The target is a DUF4325 domain-containing protein from Pseudomonadota, possibly shown here as a single domain, and the binder is a nanobody. Both chains are numbered sequentially as written, so antibody numbering schemes do not apply.

Target sequence: MKPMMKTCNISIARDFSTVPAGRYATDGDVSGEVFRECLLRPVLLKGLQVTIDLDDTEGYGSSFLEEAFGGLVREGFTANQLKTMITFISHEDPSLIEEILTYIDDAQRNQH

Starting binder sequence: EVQLVESGGGLVQAGGSLRLSCVASGISVRGSLLAWYRQPPGNERDWVATIYRSRIFYVDSVKGRFTVSRDNAKNTLYLQMNSLEPEDTATYYCWDYFSKIWGQGTLVTVSS

Predicted starting complex, target first:
């Protein structure tokens, strides 16, 4: 059931912000909720395989990452879907990848 | 109580232009996270564009051809569609993230 799909490349620095910050849309225009809803979730709903490049920002707060990626689970994706659909690049700080995967797994566990 | 009403669809020749409107009630377009989706005949709804405050994002296939804007005084979201192609044929919907309300849709048919 999975067709050969194009890979969508998202650079947070180039395509969203070099200074991502905040959790909710009401916190600001470069928050995790804004990134998730305005760019990330729409691309995932198209069924694309997505590469997310985390390099070249001023860094990430935990609330940004948790809302952006853990929030996808709360919006109806399963952790397995996300791990299948998303590949991360983080040469500057590889620990961000493990942090994000933890948020996804935690959000899945807190469902139900 | 939230209601979104799309209008402006119709039949247009390839290369032509249309402007769609989405009139909102029960919410303010100024502070809302709003999106345009489209559903081609026989297909699933497909993301077109999202606007929140000053941030506007488009799917690649419409970049440079479609422009989203708002008129806060009329509480209306617009989609200006230029250089229309037959592949743009779809029912176009506006959507409000915070209320989760969809409009009823407006049909755009682009003939070659």
């Amino acid at each position: 059931m999975k067709p050969m799909m194009k890979t969508c490349n998202i650079s947070i620095a180039r395509d969203f912000s070099t200074v991502p910050a905040g959790r909710y849309a009401t916190d600001g225009d470069v928050s995790g909720e804004v990134f998730r809803e305005c760019l990330l979730r729409p691309v995932l709903l198209k069924g694309l395989q997505v590469t997310i490049d985390l390099d070249d920002t001023e860094g990430y707060g935990s609330s940004f990452l948790e809302e952006a990626f853990g929030g996808l689970v709360r919006e109806g994706f399963t952790a397995n879907q996300l791990k299948t659909m998303i590949t991360f690049i983080s040469h500057e700080d590889p620990s961000l990848i493990e942090e994000i995967l933890t948020y996804i797994d935690d959000a899945q566990r807190n469902q139900h | 109580e939230v209601q979104l009403v799309e209008s402006g669809g119709g039949l247009v020749q390839a290369g032509g232009s249309l402007r769609l409107s989405c009139v909102a009630s029960g919410i303010s377009v100024r502070g809302s996270l709003l999106a345009w989706y489209r559903q081609p005949p026989g297909n699933e709804r497909d993301w077109v564009a999202t606007i929140y405050r000053s941030r506007i994002f488009y799917v690649d296939s419409v970049k440079g051809r479609f422009t989203v804007s708002r008129d806060n005084a009329k509480n209306t979201l617009y989609l200006q569609m230029n250089s229309l192609e037959p592949e743009d044929t779809a029912t176009y919907y506006c959507w409000d993230y915070f209320s989760k309300i969809w409009g009823q849709g407006t049909l755009v048919t682009v003939s070659s």

Every structure here is modelled, and every effect on binding comes from a computed interface score rather than an experiment.

The starting design sits on a patch built mostly from target helices, with a few loop residues at its edge. The second binding loop (CDR2) supplies much of the contact. The binder's Tyr52 packs on the target's Ala25 and Val34, and its side chain hydrogen-bonds to the backbone of Ala25. Arg53 forms a salt bridge with the target's Asp29, Ser54 hydrogen-bonds to that same aspartate, and Arg55 reaches the backbone of Phe16 and Asp29. Phe57 packs on the target's Phe16, Cys38 and Leu39, while Thr50 and, from CDR1, Leu33 also meet Cys38. At the other side, framework Asp46 pairs with the target's Lys46, Trp47 packs on Pro42, and Val59 packs on Lys46. Tyr97, in CDR3, hydrogen-bonds to the target's Glu33 and Arg36. This design is the first incumbent, the design each candidate must beat.

The first candidate carries arginine 55 to tyrosine and tyrosine 97 to threonine. In the incumbent, Arg55 hydrogen-bonds to the backbone of the target's Phe16 and Asp29 and packs on both residues, while Tyr97 hydrogen-bonds to Glu33 and Arg36 and packs on Glu33 and Glu37. Predicted binding deteriorates sharply versus the incumbent, which stays in place. The model settles on no trustworthy placement, so there are no new contacts to read. One likely factor is that tyrosine lacks the positive charge arginine holds beside the target's Asp29, though the two mutations cannot be separated.

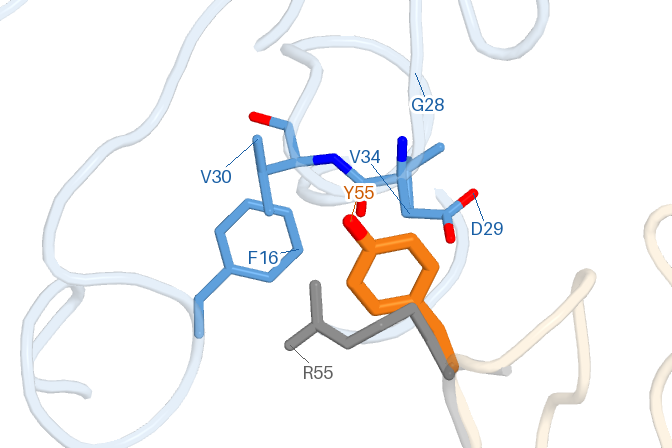
Arginine 55 to tyrosine, laid onto the earlier pose, with the old side chain in gray, the new one in orange and the target's Phe16, Gly28, Asp29, Val30 and Val34 in blue. Throughout, dashed lines are the polar contacts of just the one model drawn; the text goes by what most predictions agree on, which may be fewer bonds.

The next candidate combines leucine 33 to tryptophan with threonine 50 to lysine. Both old residues pack on the target's Cys38, one from CDR1 and the other from CDR2. With these mutations in the binder, the target is expected to find it a far looser partner, and the incumbent stays. Trp33 now spreads over the target's Ala25, Glu33, Val34, Glu37 and Cys38, and Lys50 keeps Cys38 while hydrogen-bonding to the backbone of Glu37. Elsewhere, the binder's Val59 loses Lys46 and Tyr97 loses its hydrogen bond to Arg36. The larger side chains probably disturb their neighbors, so wider local contact does not bring better predicted binding.

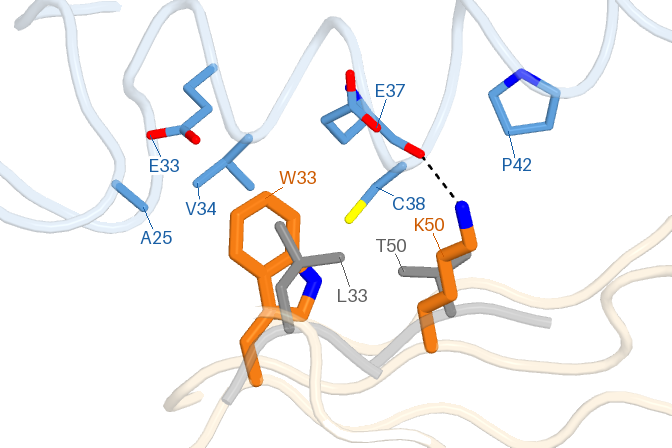
Leucine 33 to tryptophan and threonine 50 to lysine, drawn with the target's Ala25, Glu33, Val34, Glu37, Cys38 and Pro42.

Two CDR2 aromatics change next: tyrosine 52 to phenylalanine and phenylalanine 57 to asparagine. Tyr52 packs on the target's Ala25 and Val34 and hydrogen-bonds to the backbone of Ala25; Phe57 packs on Phe16, Cys38 and Leu39. By the model's reckoning, this candidate is a much weaker binder than the incumbent, which is kept. No dependable pose emerges, so the fate of either contact is unknown. Phenylalanine keeps the ring but has no hydroxyl with which to make the old hydrogen bond, which may contribute.

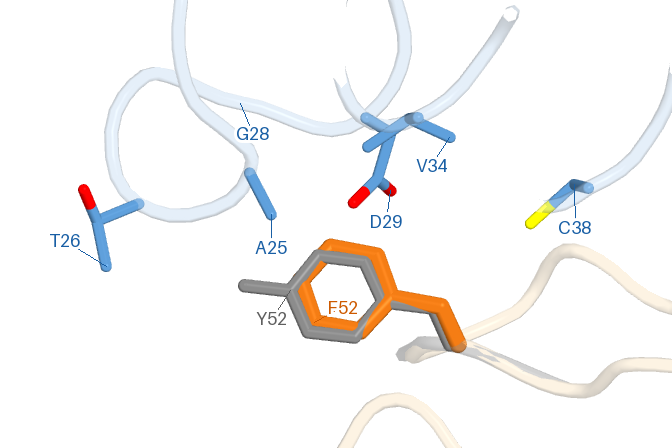
Tyrosine 52 to phenylalanine, shown with the target's Ala25, Thr26, Gly28, Asp29, Val34 and Cys38.

The following candidate pairs threonine 50 to methionine with phenylalanine 57 to tryptophan. Thr50 packs on the target's Cys38, and Phe57 on Phe16, Cys38 and Leu39. A note on this pair: predicted binding goes down by a large margin, and the incumbent remains. Met50 still packs on Cys38, and Trp57 keeps all the old contacts while adding Val34. The loss shows up next door, where the binder's Arg55 gives up its packing on Phe16 and its hydrogen bond to the backbone of Asp29. The added bulk may be crowding that arginine, although either mutation could be responsible.

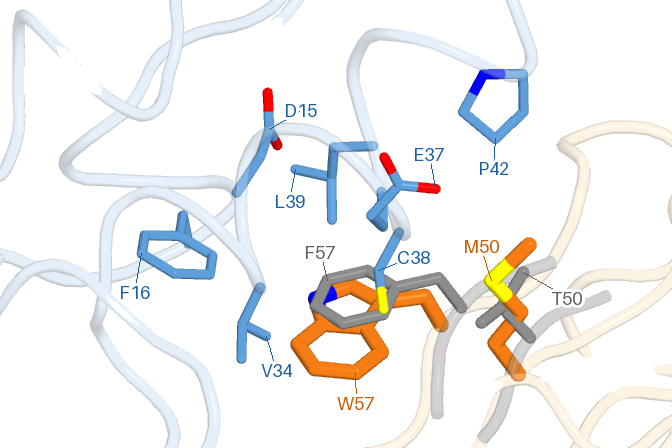
Phenylalanine 57 to tryptophan and threonine 50 to methionine, with the target's Asp15, Phe16, Val34, Glu37, Cys38, Leu39 and Pro42.

Next come leucine 33 to lysine and tyrosine 97 to arginine, putting a positive charge into both CDR1 and CDR3. Leu33 packs on the target's Cys38; Tyr97 hydrogen-bonds to Glu33 and Arg36 and packs on Glu33 and Glu37. What the pair does to predicted binding is weaken it severely, so the incumbent stays. The binder also moves to a different pose, in which Lys33 forms a salt bridge with the target's Asp93 and Arg97 forms one with Glu92 while packing on Asp93. The new charges are plausibly drawn to that acidic area, at the expense of the original site.

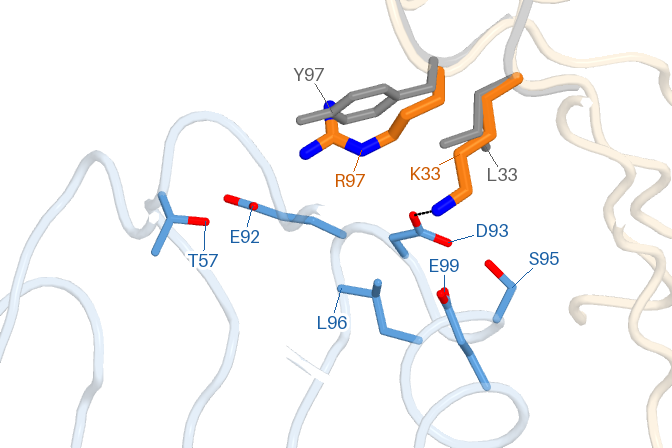
Tyrosine 97 to arginine and leucine 33 to lysine, with the old binder laid onto the new pose and the target's Thr57, Glu92, Asp93, Ser95, Leu96 and Glu99 drawn.

Another candidate brings valine 59 to phenylalanine and tryptophan 95 to tyrosine. Val59, late in CDR2, packs on the target's Lys46, while Trp95, in CDR3, makes only glancing contact with Glu37 and Arg41. The model predicts that this pair stabilizes the complex with the target, a plain gain over the incumbent. Both mutations are carried forward. Phe59 keeps Lys46 and adds Leu48, Tyr95 retains a slight touch on Arg41, and the binder's Trp47 gains packing on Val43. A larger hydrophobic side chain suits Leu48, which may account for part of the gain, but the effect of Tyr95 is not isolated.

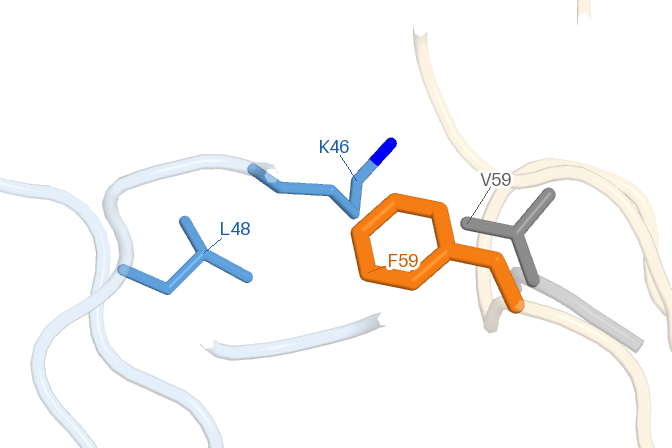
Valine 59 to phenylalanine, beside the target's Lys46 and Leu48.

On this new incumbent, tyrosine 52 to phenylalanine returns, now joined by arginine 55 to glutamate. Tyr52 still packs on the target's Ala25 and Val34 and hydrogen-bonds to Ala25's backbone; Arg55 hydrogen-bonds to the backbone of Phe16 and Asp29 and packs on Asp29. Predicted binding again deteriorates greatly versus the incumbent, which holds its place. The model offers no placement firm enough to interpret. Glutamate would set a negative charge where arginine sits against the target's negative Asp29, a likely source of repulsion.

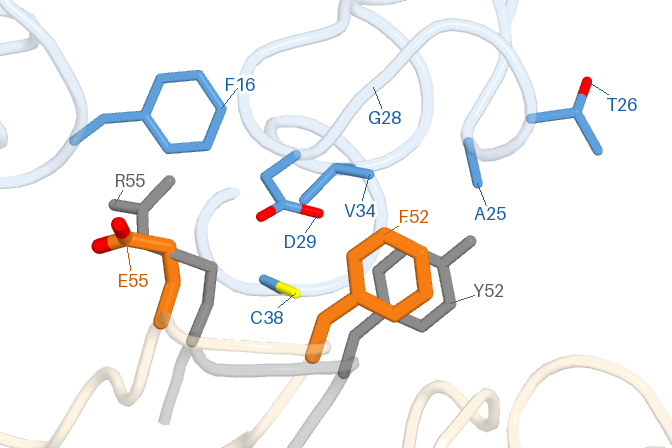
Tyrosine 52 to phenylalanine and arginine 55 to glutamate, with the target's Phe16, Ala25, Thr26, Gly28, Asp29, Val34 and Cys38.

Serine 54 to tyrosine and tyrosine 97 to arginine make up the next candidate. Ser54 now has only a light contact with the target's Asp29, whereas Tyr97 hydrogen-bonds to Glu33 and Arg36 and packs on Glu33 and Glu37. If both are built into this binder, the target is predicted to find it a looser partner, by a plain margin, and the incumbent is retained. Tyr54 holds no lasting contact. Arg97 forms salt bridges with the target's Glu37 and Glu75 and packs on Glu37 and Arg41, while the binder's Phe98 loses Ala25. Repulsion between Arg97 and the target's like-charged Arg41 may offset some of what the salt bridges offer.

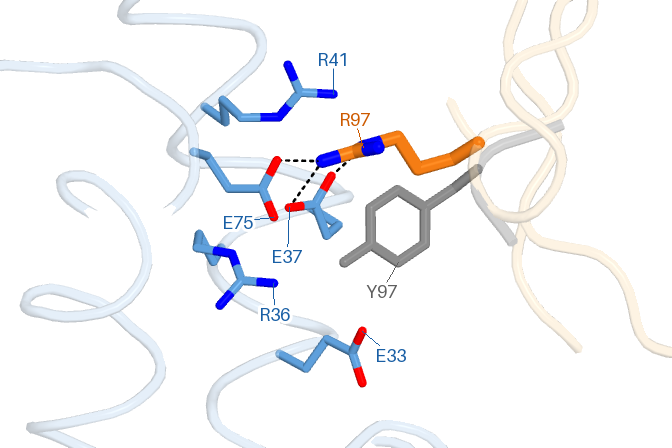
Tyrosine 97 to arginine, with the target's Glu33, Arg36, Glu37, Arg41 and Glu75.

Attention stays on CDR3 with tyrosine 95 to lysine and lysine 100 to arginine. In the incumbent these side chains make only light contact, Tyr95 with the target's Arg41 and Lys100 with Glu75. By the model's reckoning, the double mutant is a far weaker binder than the incumbent, which survives. Arg100 does form a salt bridge with Glu75, but both new side chains lie close to the positive Arg41. Lys95 adds a charge that tyrosine did not have, so repulsion is a reasonable suspect.

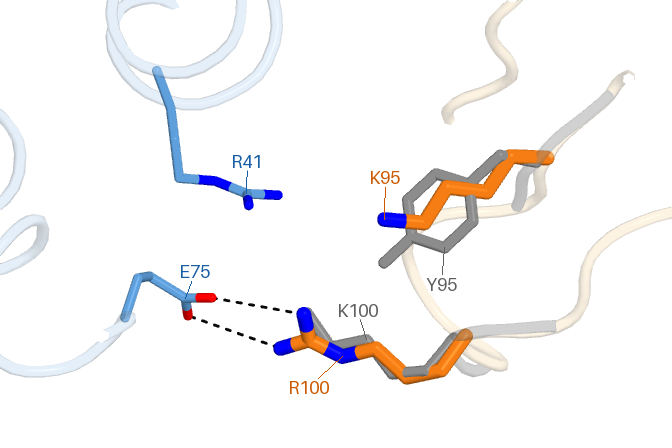
Lysine 100 to arginine and tyrosine 95 to lysine, with the target's Arg41 and Glu75.

Now leucine 33 to asparagine is combined with phenylalanine 59 to tyrosine. Leu33 packs on the target's Cys38, and Phe59 on Lys46 and Leu48. The note on this candidate is that predicted binding goes down heavily, leaving the incumbent unchanged. The modelled complex is too uncertain to show what replaces the old contacts. Asparagine is polar where leucine offered a hydrophobic surface to Cys38, which may hurt; whether Tyr59 also does harm cannot be told.

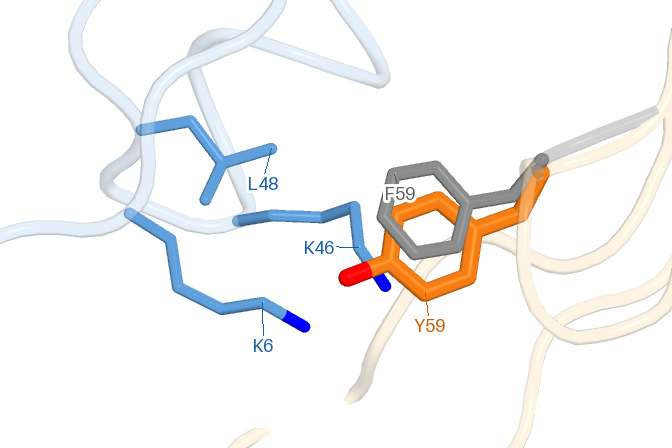
Phenylalanine 59 to tyrosine, laid onto the earlier pose, with the target's Lys6, Lys46 and Leu48.

Two tyrosines shrink in the next candidate: tyrosine 52 to glycine and tyrosine 97 to serine. Tyr52 supplies the packing on the target's Ala25 and Val34 and the hydrogen bond to Ala25's backbone, and Tyr97 the contacts with Glu33, Arg36 and Glu37. What these mutations do to predicted binding is weaken it drastically, and the incumbent stands. Again, no reliable arrangement is available. Glycine has no side chain to replace either the packing or the hydrogen bond of Tyr52, a probable part of the loss.

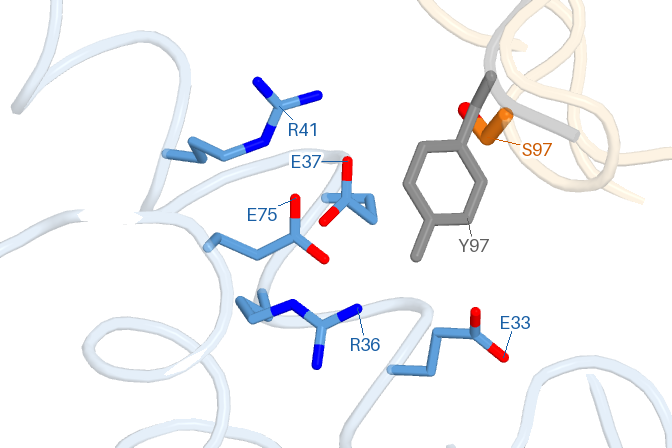
Tyrosine 97 to serine, with the target's Glu33, Arg36, Glu37, Arg41 and Glu75.

The same CDR1 and CDR3 positions come up together in leucine 33 to isoleucine and tyrosine 97 to asparagine. Leu33 packs on the target's Cys38; Tyr97 hydrogen-bonds to Glu33 and Arg36 and packs on Glu33 and Glu37. The model expects this candidate to stabilize the complex with the target, plainly better than the incumbent, so both mutations are carried forward. Ile33 preserves the packing on Cys38, and Asn97 concentrates on Glu37, both packing on it and hydrogen-bonding to it. Yet the binder's Phe98 loses Ala25, and Lys100 now lies near the like-charged Arg41. The contacts alone do not explain the improvement, and neither mutation can claim it.

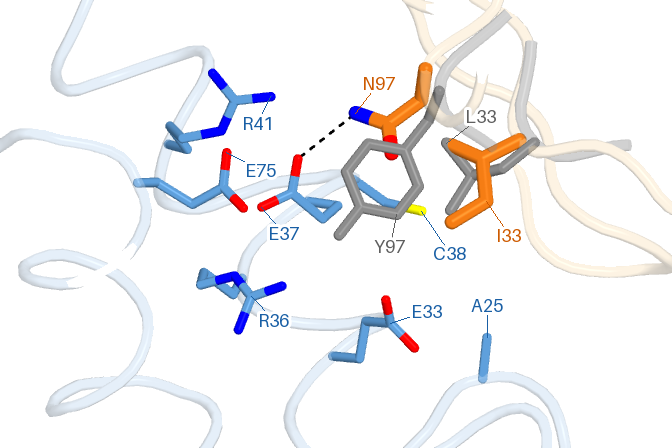
Tyrosine 97 to asparagine and leucine 33 to isoleucine, with the target's Ala25, Glu33, Arg36, Glu37, Cys38, Arg41 and Glu75.

From this updated incumbent, a candidate takes arginine 53 to histidine and phenylalanine 57 to leucine. Arg53 packs on the target's Asp29 and forms a salt bridge with it, while Phe57 packs on Phe16, Cys38 and Leu39. Predicted binding deteriorates by a wide margin versus the incumbent, which is not replaced. The resulting pose is too doubtful to assign contacts. Leucine is still hydrophobic but smaller than phenylalanine and not aromatic, so it may fill this site less well.

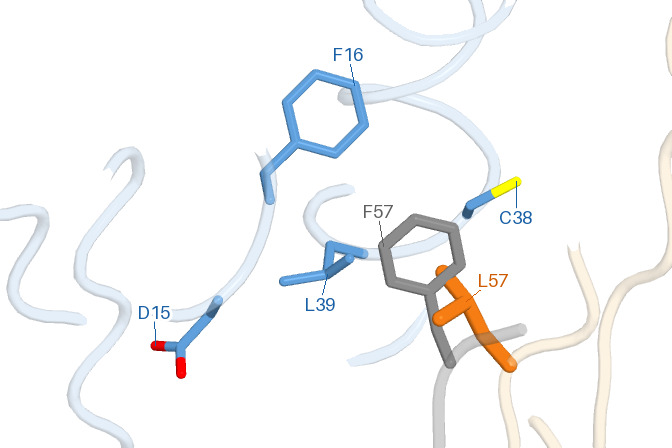
Phenylalanine 57 to leucine, with the target's Asp15, Phe16, Cys38 and Leu39.

The next pair is threonine 50 to phenylalanine and tyrosine 52 to arginine. Thr50 packs on the target's Cys38; Tyr52 packs on Ala25 and Val34 and hydrogen-bonds to the backbone of Ala25. Were both placed in this binder, the target is expected to find it a much looser partner, and the incumbent continues. The model gives no clear view of the altered loop. Arginine puts a charge where an aromatic ring met the hydrophobic Ala25 and Val34, a poor exchange on chemical grounds, though Phe50 may matter too.

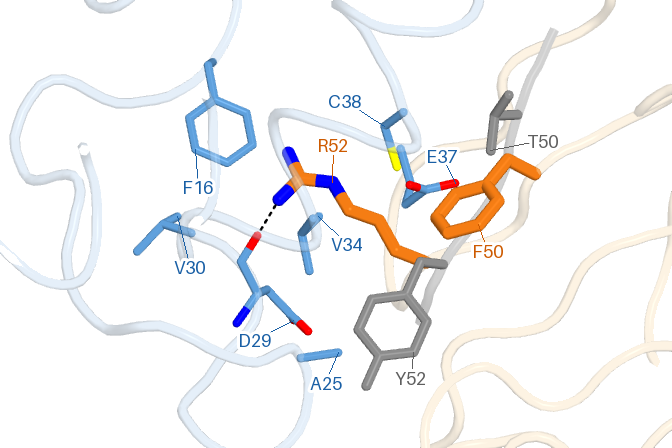
Tyrosine 52 to arginine and threonine 50 to phenylalanine, with the target's Phe16, Ala25, Asp29, Val30, Val34, Glu37 and Cys38.

Arginine 53 to methionine and phenylalanine 57 to glutamine revisit two CDR2 positions. Arg53 provides the salt bridge to the target's Asp29, and Phe57 the packing on Phe16, Cys38 and Leu39. By the model's reckoning, this candidate is a far weaker binder than the incumbent, which keeps its place. Its contacts cannot be read with any confidence. Methionine carries no charge and so cannot replace the salt bridge, a likely but unisolated contribution.

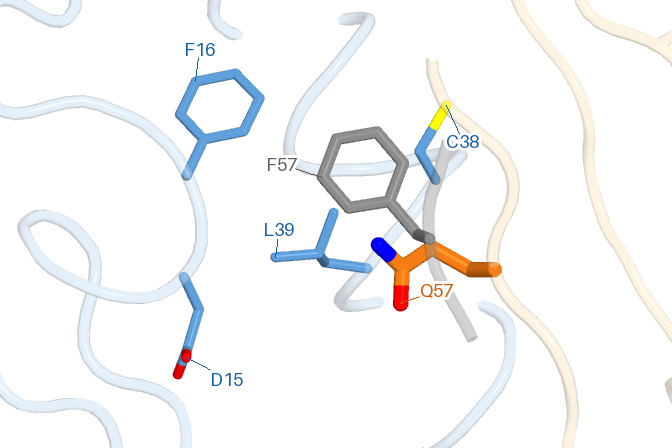
Phenylalanine 57 to glutamine, with the target's Asp15, Phe16, Cys38 and Leu39.

A further candidate has tyrosine 52 to histidine and phenylalanine 59 to methionine. Tyr52 has its packing on the target's Ala25 and Val34 and its hydrogen bond to Ala25's backbone, and Phe59 packs on Lys46 and Leu48. The note here is that predicted binding goes down by a large amount, so the incumbent remains. His52 packs on Ala25, Asp29 and Val34 but loses the hydrogen bond, and Met59 finds no stable contact. The binder's Ile33 shifts from Cys38 to Glu37, while Trp47 loses Val43 and Lys46. Losing Phe59's aromatic surface may loosen this side of the interface.

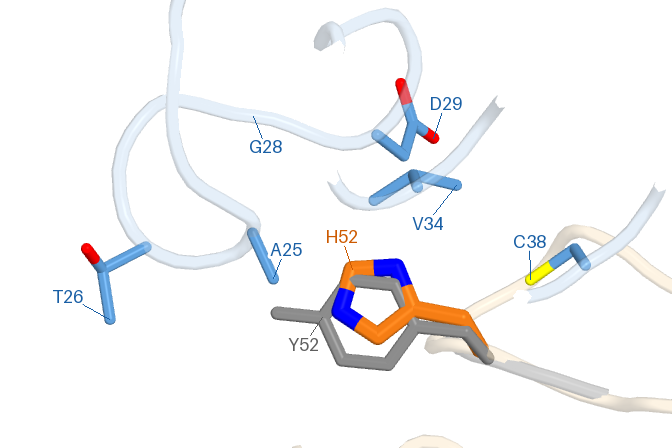
Tyrosine 52 to histidine, with the target's Ala25, Thr26, Gly28, Asp29, Val34 and Cys38.

The last candidate joins serine 54 to leucine and arginine 55 to phenylalanine. Ser54 only brushes the target's Asp29, while Arg55 packs on that residue and hydrogen-bonds to the backbone of Phe16 and Asp29. What this pair does to predicted binding is weaken it greatly, and the incumbent is final. Leu54 makes no lasting contact, and Phe55 packs on Asp29 without the hydrogen bonds, which its hydrocarbon side chain cannot form. The binder's Tyr52 also turns from Ala25 toward Cys38.

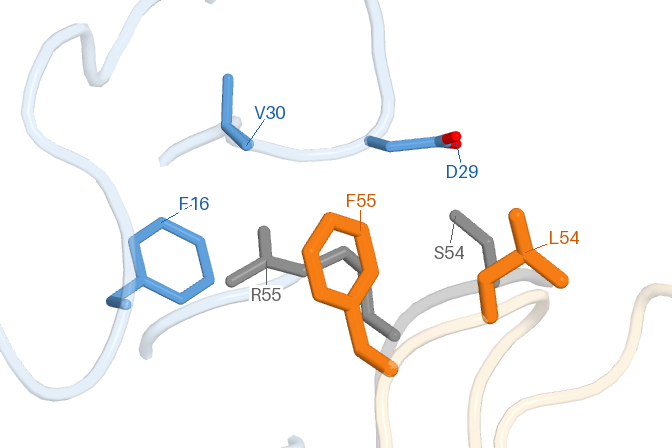
Arginine 55 to phenylalanine and serine 54 to leucine, with the target's Phe16, Asp29 and Val30.

The overall best design therefore carries isoleucine 33, phenylalanine 59, tyrosine 95 and asparagine 97. It is predicted to bind plainly better than the starting design, and its modelled interface is confident.

Final binder sequence: EVQLVESGGGLVQAGGSLRLSCVASGISVRGSILAWYRQPPGNERDWVATIYRSRIFYFDSVKGRFTVSRDNAKNTLYLQMNSLEPEDTATYYCYDNFSKIWGQGTLVTVSS

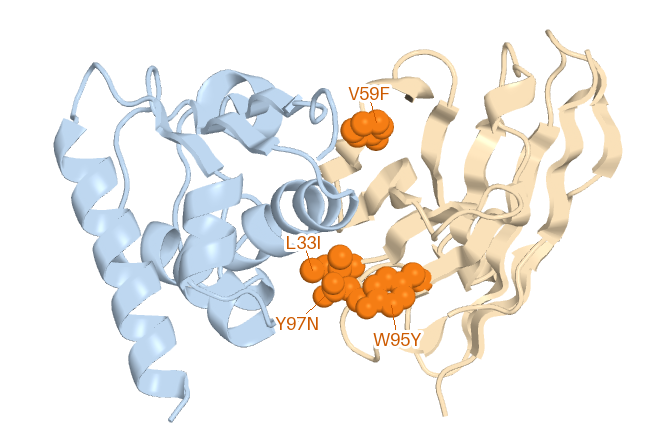
The whole final complex, with the target in pale blue, the binder in pale orange and the side chains that differ from the start as orange spheres.

For this target, the predictions favor a binder that keeps its CDR2 anchors. At 52 they favor tyrosine, whose ring packs on the target's Ala25 and Val34 while its side chain hydrogen-bonds to Ala25's backbone; phenylalanine, glycine, arginine and histidine all appear in weaker candidates. At 57 they favor phenylalanine against Phe16, Cys38 and Leu39, over larger, smaller or polar replacements. Arginines at 53 and 55 suit the ground around Asp29, and no candidate that replaces either one improves. Nearly all this evidence comes from paired mutations, so it supports keeping these residues without proving the cost of each change.

Around the target's Cys38, the predictions favor a compact hydrophobic residue at 33, either leucine or isoleucine, and the original threonine at 50. Phenylalanine at 59 fits Lys46 and Leu48, while tyrosine and methionine there appear only in weaker pairs. Framework Asp46 and Trp47 complete that side, through a salt bridge to Lys46 and packing on Leu39, Pro42, Val43 and Lys46; neither is tested directly.

CDR3 calls for more caution. Asparagine at 97 is favored alongside Ile33, but threonine, serine and arginine at 97 all sit in losing pairs, so small or polar is not a sufficient rule. Tyrosine at 95 is the safer choice over lysine, given the nearby Arg41. Lys100 pairs with Glu75 in the final model even though Arg41 is close, so one positive charge here seems tolerable. What the predictions advise against is adding more positive charge near Arg41, placing negative charge beside Asp29, or pursuing extra contacts at the expense of the CDR2 anchors.